Designing an antibody against a DUF2922 protein

How do you grip a surface that mixes oily side chains, charged groups and exposed backbone? Covering the oily parts is favorable, but every polar group covered along with them gives up its water and needs a new partner. That is the problem posed by our target, a DUF2922 domain-containing protein from Bacillus thermotolerans, where the site spans a helix, the loop after it and nearby strands.

The target sequence is: MNTVLELYFISQLGEEEKMTVRNPKPDLTADEIKSVMEDMIAADIFVTPSGAIASPSRARYVKRTTQDVEF

Our binder is an antibody Fv with a heavy and a light chain, and it starts as: VH: EVKLQESGGGLVQPGGSLKLSCATSGFTDDIYLTYWVRQTPEKRLEWVAYIFDISNRRYYPDTVKGRFTISRDNAKNTLYLQMSRLKSEDTAMYYCARYDLITHRSYWGQGTTVTVSS VL: DIVLTQSPSSLSASLGDTITITCHASQNVDNYLSWYQQKPGNIPKLLIYKASNLQTGVPSRFSGSGSGTGFTLTISSLQPEDIATYYCQQMRKPPYTFGGGTKLEIK

Structure prediction before any mutation:
Amino acid sequence: MNTVLELYFISQLGEEEKMTVRNPKPDLTADEIKSVMEDMIAADIFVTPSGAIASPSRARYVKRTTQDVEF
Amino acid sequence: EVKLQESGGGLVQPGGSLKLSCATSGFTDDIYLTYWVRQTPEKRLEWVAYIFDISNRRYYPDTVKGRFTISRDNAKNTLYLQMSRLKSEDTAMYYCARYDLITHRSYWGQGTTVTVSS
Amino acid sequence: DIVLTQSPSSLSASLGDTITITCHASQNVDNYLSWYQQKPGNIPKLLIYKASNLQTGVPSRFSGSGSGTGFTLTISSLQPEDIATYYCQQMRKPPYTFGGGTKLEIK
């Protein structure tokens, strides 16, 4: 079972840009996630193809599961 | 559990080069700040290089820019610090460290000593 | 670069005392100011993050306050294990600079 946390930001040019956390803590609250995103913006060192990240857009956990098929 | 282990320190002459390694275990999180910090004989702490894991961007202070290079090999879970044109003021204990931007936990290795002396 | 000036550079206090250490930033760092403790022979340990938040496992007799350019670490009810050098660090703007340290001794 593989879960990632996707963080979506609005860049300086207005585009939505994604950053992915590969081994996220499992039970982060919305306030904790938003706080981290605001800290990343304030650090002013994250740059995307459409410029620096400027505001939080959305976030989601994405869980992938697999089931083997036996022959 | 995060573990960090530095290696590669030693005695080197001024103008020489040295490559430090930092073995990390159990982590591939992208929302860490991973960095090298040195502690001088006068006990001053100086940040010398960092990489944001999520963006893979690298930063250096002017005191080492152009001489030091941080790099990462994710397949080996290893962080490197390539140091060149070493000066006597680079003599320090070099720590590898990670900072979790979510939990605000700070992880440090035990350090490796670099001595630049003729 | 943002210069952090700690005061005092050293102090000696008695068990049970309350002491304060200050950190002044040359530019606004909002609340992106941390405090580290380094006991003799050990690696630095994070005590306080984002000016006032106590790290897990740190005794409540440690507290931090301040924002912008002025910050204070307070240690109440001093214990023998508090013998250490204390450092502030800003993480607002690279390079993420440290203060010069405050060496605390217990009489």

Every structure and outcome here comes from a model's predictions, and none has been tested in the lab. Positions are counted sequentially along each chain, without a standard antibody numbering scheme. A script picks the swaps, and each mutant is built on the running best and compared with it.

At the start, the second heavy loop covers the target's hydrophobic I45, F46 and V47, while heavy aspartates pair with the target's R22 and K25. The light chain meets the target helix at S35, D39 and A42.

We begin with Y to F at light position 32. The tyrosine rests against target D39 and A42 and hydrogen bonds to D39. The modelled interaction gets weaker, and the mutant cannot be placed reliably on the target. Phenylalanine lacks only the hydroxyl, so the bond to that carboxylate probably matters. We keep the tyrosine.

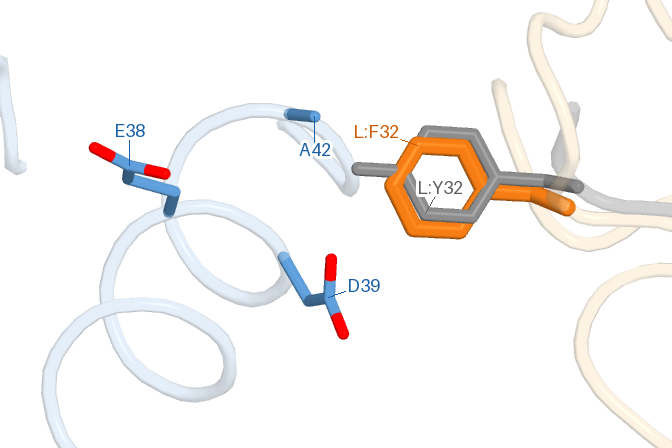
Y to F at light position 32 beside target E38, D39 and A42, with the old side chain gray, the new one orange and target residues blue. Only one of the repeated predictions is pictured each time, with dashes for its possible hydrogen bonds; the text goes by what most predictions agree on, which may be fewer bonds.

Next come D to P at heavy position 30 and Y to V at heavy position 59. The aspartate forms a salt bridge with target R22, and the tyrosine has no lasting contact. Computed binding stays about level, so neither swap is kept. Neither new residue holds the target, and heavy I31 and I54 lose their packing on target V36 and M40, respectively. The salt bridge looks dispensable, perhaps because water competes well for exposed charges.

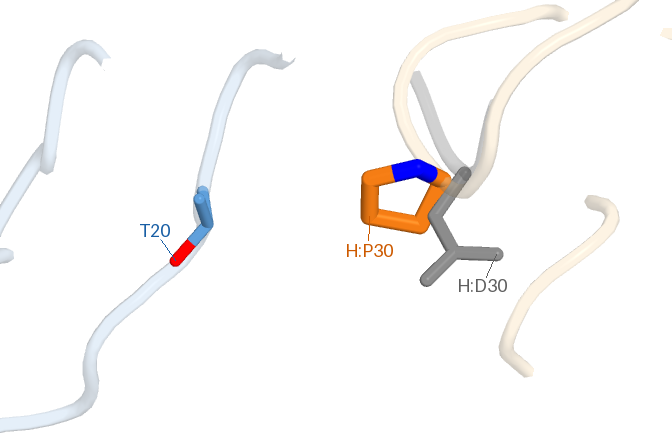
D to P at heavy position 30 near target T20, with the old binder laid onto the new pose.

Now take T to V at heavy position 28, where threonine just grazes target N23. The prediction is essentially unchanged, and threonine stays. Valine does pack against N23, but a small hydrophobic contact with a polar side chain probably earns little.

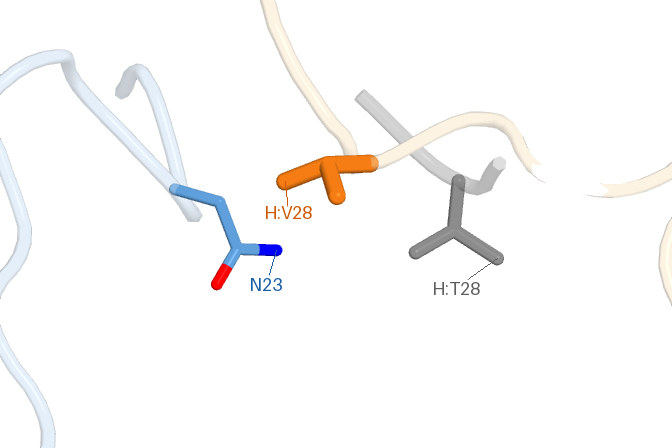
T to V at heavy position 28 near target N23, with the old binder laid onto the new pose.

What about T to I at heavy position 28, starting from that same faint contact? It is a tie in silico, and the starting design stands. Isoleucine only brushes target N23, while heavy D30 loses its salt bridge and heavy I31 loses target V36. This position seems too peripheral for extra carbon to count.

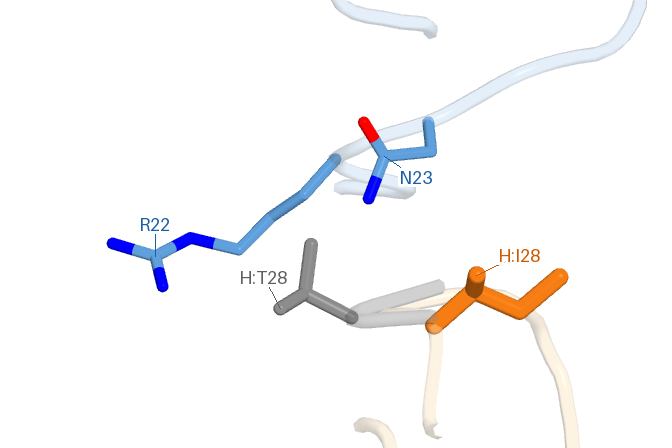
T to I at heavy position 28, with target R22 and N23.

The next mutant combines I to V at heavy position 54 with R to Y at light position 92. The isoleucine lies against target M19, M40 and F46, and the arginine hydrogen bonds to the backbone of target A42. The result is a predicted loss, and we drop both. There is no trustworthy structure to inspect. Trimming a hydrophobic contact could hurt, as could replacing a flexible donor with a rigid ring, and we cannot separate the two.

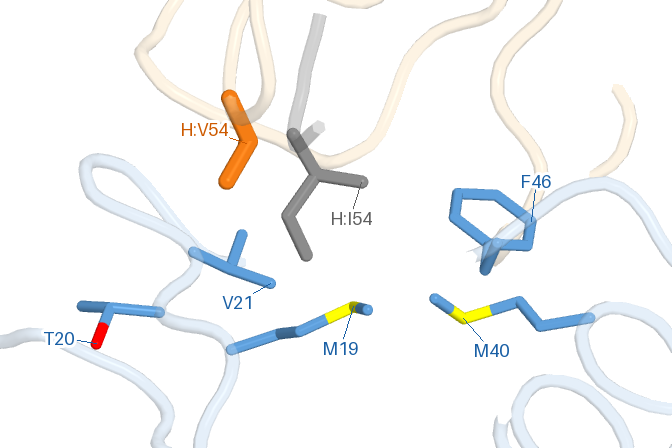
I to V at heavy position 54 among target M19, M40 and F46, with the mutant laid onto the earlier design's pose.

Consider L to I at heavy position 101 with R to F at light position 92. The leucine hardly reaches target V36, and the arginine has its bond to target A42. This mutant underperforms in silico and is set aside. Its placement is uncertain. Both mutants with a ring at light 92 lose ground, which suggests a role for arginine, though each carries another swap.

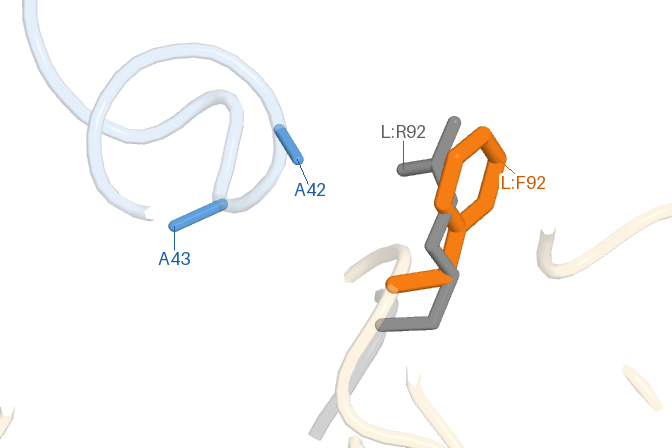
R to F at light position 92, with target A42 and A43.

Now we pair I to V at heavy position 31 with L to F at heavy position 101. The isoleucine contacts target V21 and V36, while the leucine only skims V36. Computed binding goes up, and this becomes the running best. Heavy V31 sits on target V21 and M40, and heavy F101 reaches target A43 and F46. Elsewhere, light P94 picks up target D44 and heavy I54 lets go of target M40. The ring plausibly fills hydrophobic space where the helix runs into the loop, although this pair alone cannot assign the credit.

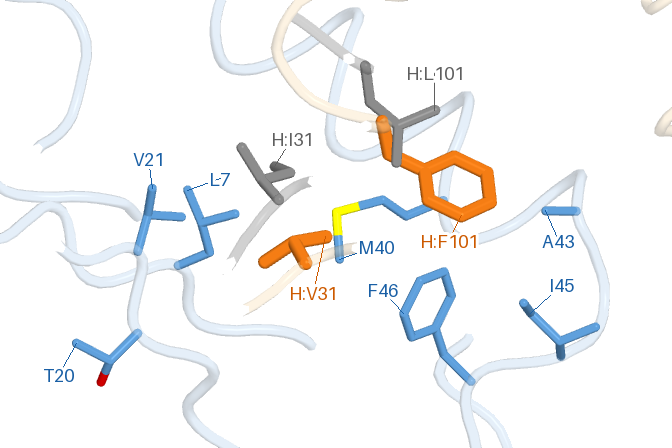
I to V at heavy position 31 and L to F at heavy position 101, with target residues including V21, M40, A43 and F46.

On that background we try T to H at heavy position 28 and Y to K at light position 32. The threonine lightly touches target R22 and N23, and the tyrosine still bonds to target D39 and leans on D39 and A42. The modelled interaction gets much weaker, with no dependable pose, and both swaps are discarded. You might expect lysine to suit an aspartate, but it probably cannot reproduce the ring's packing and well-placed hydroxyl. The histidine may share the blame.

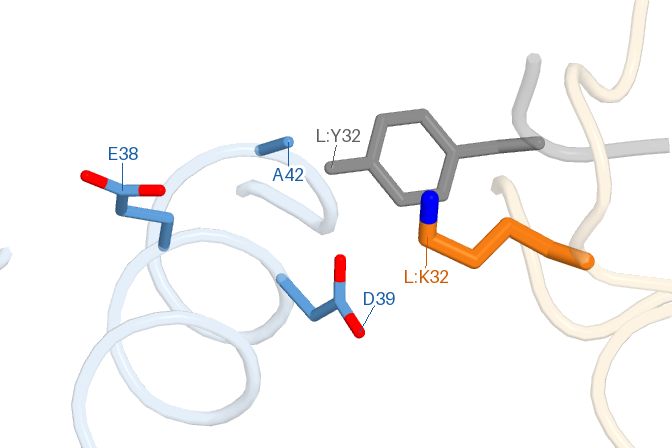
Y to K at light position 32, with target E38, D39 and A42.

Next are H to Q at heavy position 104 and M to V at light position 91. The old residues make glancing contacts with target D39 and A43, respectively. Computed binding goes down, so the running best holds. The model finds no convincing arrangement, and such faint contacts do not explain the loss. One or both residues may support the binding loops.

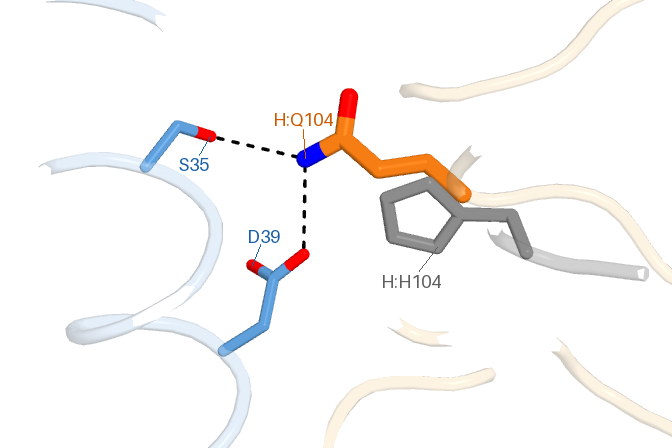
H to Q at heavy position 104, with target S35 and D39.

Then comes D to E at heavy position 100. This aspartate pairs with target K25 in the starting design, but has no stable target contact in the running best. We get a large predicted gain and carry the glutamate forward. It has no stable target contact either, so direct contacts cannot explain the result. Perhaps the extra methylene lets the third heavy loop settle and present its neighbors better.

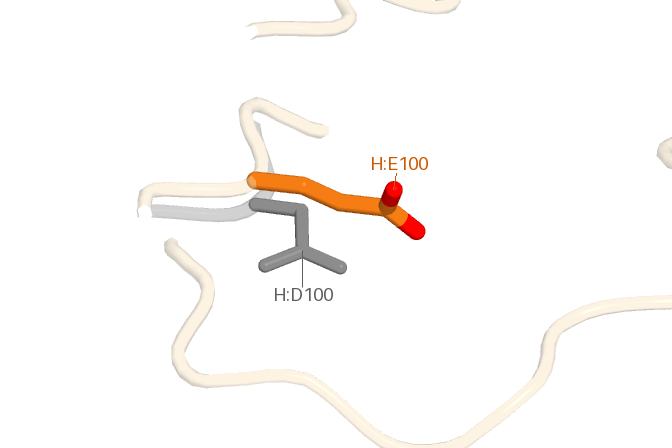
D to E at heavy position 100, with no target residue close enough to draw.

From here we make I to H at heavy position 54 and F to G at heavy position 101. By now the isoleucine only grazes target T20, while the phenylalanine nestles against target D39, M40, A43 and F46. Computed binding falls sharply, and neither swap survives. No reliable complex emerges. Glycine removes the whole side chain and loosens the loop, which is a likely cause, though the histidine could contribute.

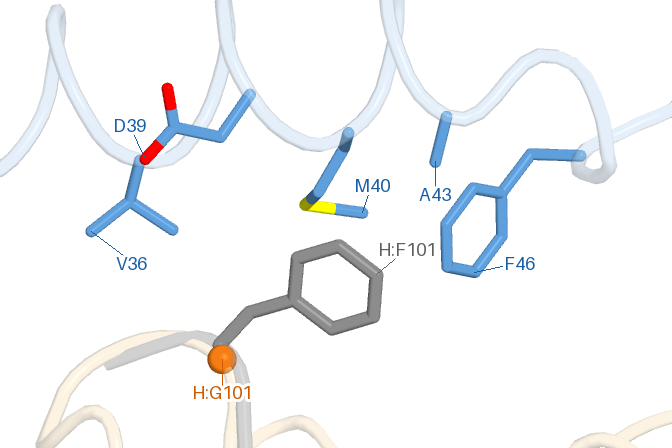
F to G at heavy position 101 among target D39, M40, A43 and F46, with the mutant laid onto the earlier design's pose.

Now try F to L at heavy position 101 alone, putting the original residue back at that same patch. The mutant underperforms badly in silico and has no well-defined pose. Here the phenylalanine is isolated, and we keep it. Leucine is hydrophobic too, so the patch appears to need the size and flat face of the ring.

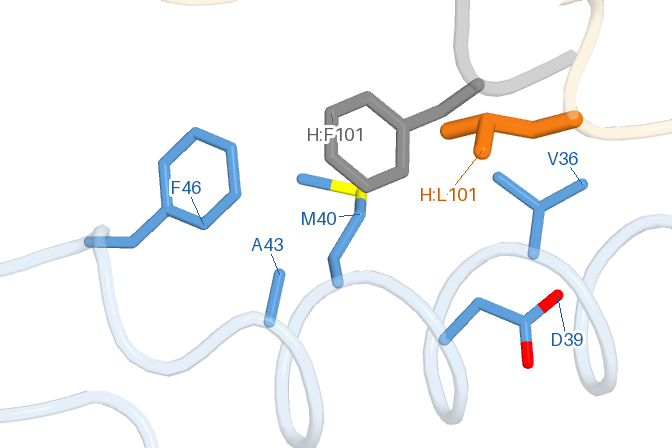
F to L at heavy position 101, with target V36, D39, M40, A43 and F46.

Our next pair is I to L at heavy position 102 and P to V at light position 94. The isoleucine contacts target L28 and V36, and the proline lies on target D44 and I45. The modelled interaction weakens, so both originals stay. Leucine keeps V36 but trades L28 for V21. Valine keeps D44 and adds a backbone hydrogen bond to it, but loses I45. The new bond apparently does not repay the altered packing or the loss of proline's rigidity.

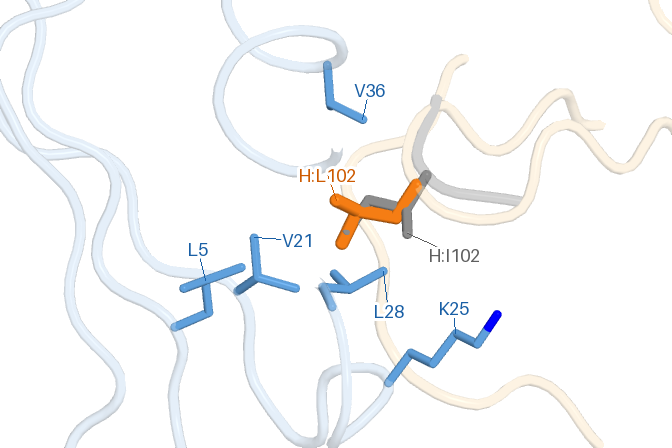
I to L at heavy position 102, with target residues including V21, L28 and V36.

We turn to V to I at heavy position 31 with R to K at light position 92. The valine touches target M40 and F46, and the arginine packs against target A42 and bonds to its backbone. This is a predicted loss, and we keep neither. Isoleucine adds target V21, but lysine lacks the hydrogen bond and merely brushes A42 and A43. Light P94 also loses target D44 and I45, and light Y96 loses I45. Arginine may anchor this light loop, or the bulkier heavy residue may shift the fit.

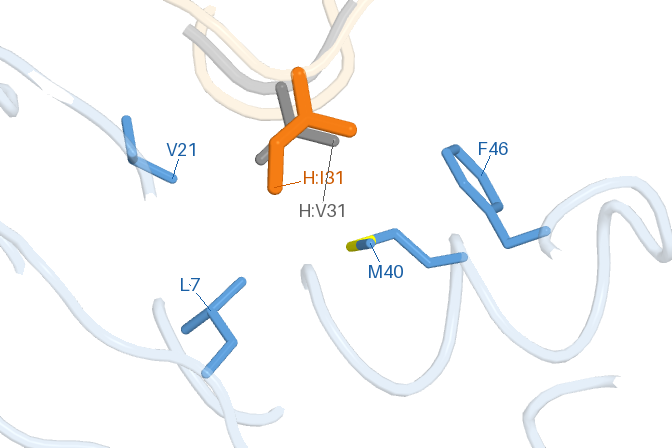
V to I at heavy position 31, with target L7, V21, M40 and F46.

What happens with Y to F at light position 96? The tyrosine rests on target I45 and hydrogen bonds to the backbone of target A43. Computed binding drops, and tyrosine stays. Phenylalanine packs against A43 and I45 but cannot make the bond, probably leaving a backbone carbonyl covered without a partner.

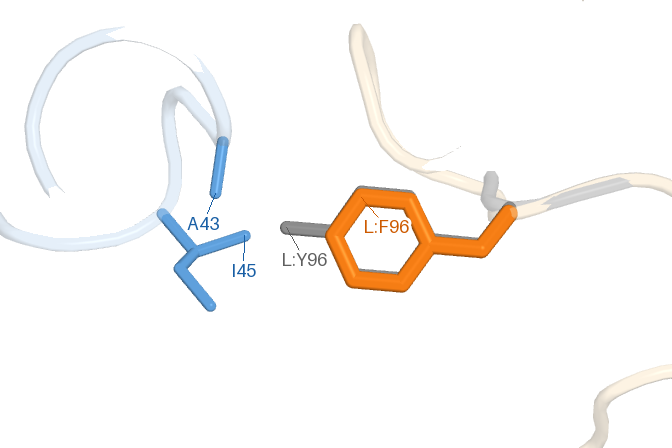
Y to F at light position 96, with target A43 and I45.

Y to W at light position 96 replaces that same bonded tyrosine with a larger ring. The running best outperforms it in silico. Tryptophan also contacts target A43 and I45, and although it has a donor of its own, the bond is absent. Both swaps here point to the value of a precisely placed hydroxyl.

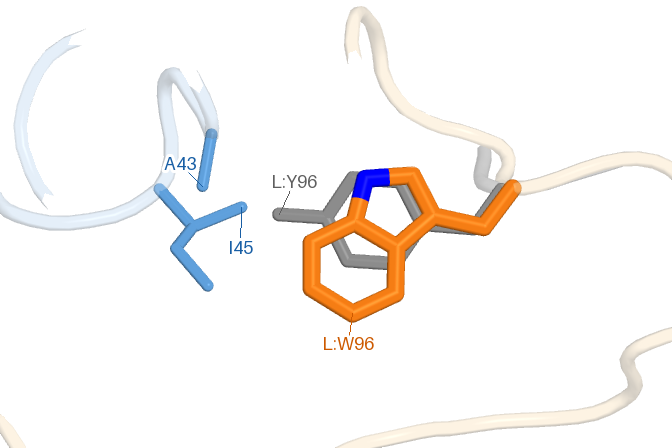
Y to W at light position 96, with target A43 and I45.

Now take F to D at heavy position 52 with R to N at heavy position 57. The phenylalanine lies against target F46, and the arginine against target V47. The modelled interaction gets stronger, and both swaps are kept. The aspartate makes no lasting contact and the asparagine scarcely reaches V47, so contacts do not explain the gain. Smaller side chains might let the rest of the antibody seat better, but we cannot credit either swap alone.

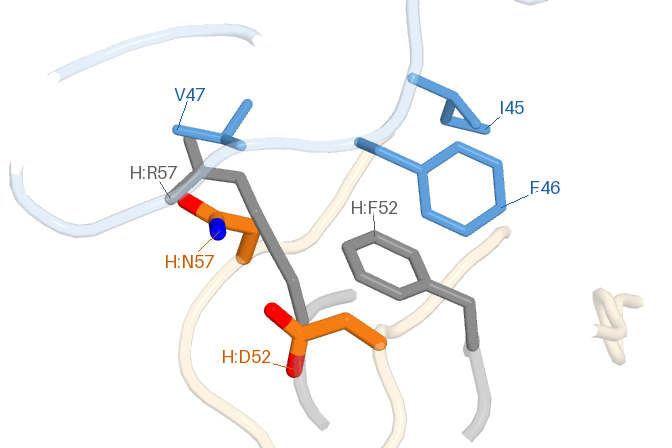
R to N at heavy position 57 and F to D at heavy position 52, with target I45, F46 and V47.

That mutant is our best overall, with predicted binding far above the start. It carries V31, D52, N57, E100 and F101 in the heavy chain, and its light chain is unchanged.

Its sequence is: VH: EVKLQESGGGLVQPGGSLKLSCATSGFTDDVYLTYWVRQTPEKRLEWVAYIDDISNNRYYPDTVKGRFTISRDNAKNTLYLQMSRLKSEDTAMYYCARYEFITHRSYWGQGTTVTVSS VL: DIVLTQSPSSLSASLGDTITITCHASQNVDNYLSWYQQKPGNIPKLLIYKASNLQTGVPSRFSGSGSGTGFTLTISSLQPEDIATYYCQQMRKPPYTFGGGTKLEIK

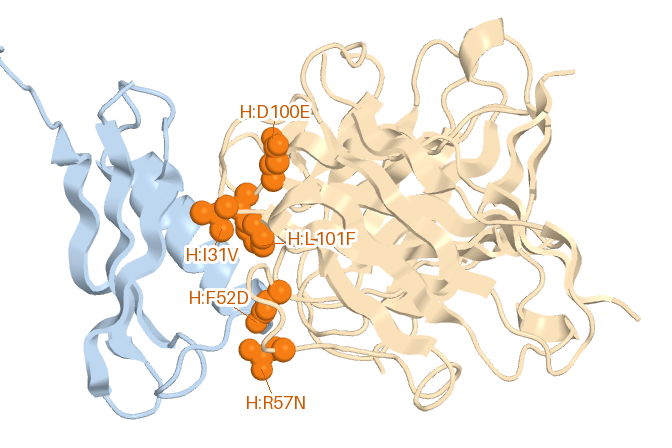
The whole final complex, with the target pale blue, the binder pale orange and the side chains that differ from the start as orange spheres.

So what does this target want? The predictions favor a hydrophobic center, with phenylalanine at heavy 101 against target D39, M40, A43 and F46. Around it, heavy V31 covers target M40 and F46, heavy I102 covers target L28 and V36, and heavy L33, W47 and Y50 join light P94 around target I45. They also favor glutamate at heavy 100 and, as a pair, small polar residues at heavy 52 and 57, for reasons the contacts leave open.

From the light chain, the predictions favor well-aimed hydrogen bonds: tyrosine at 32 for target D39, tyrosine at 96 for the backbone of target A43, and probably arginine at 92 for the backbone of target A42. Light K50, never varied, partners target S35 and D39. The swaps tried at heavy 28 and 30 offer no predicted benefit. What the model argues against is removing those tyrosine hydroxyls, shrinking the central ring, or assuming that an added contact must mean a better fit.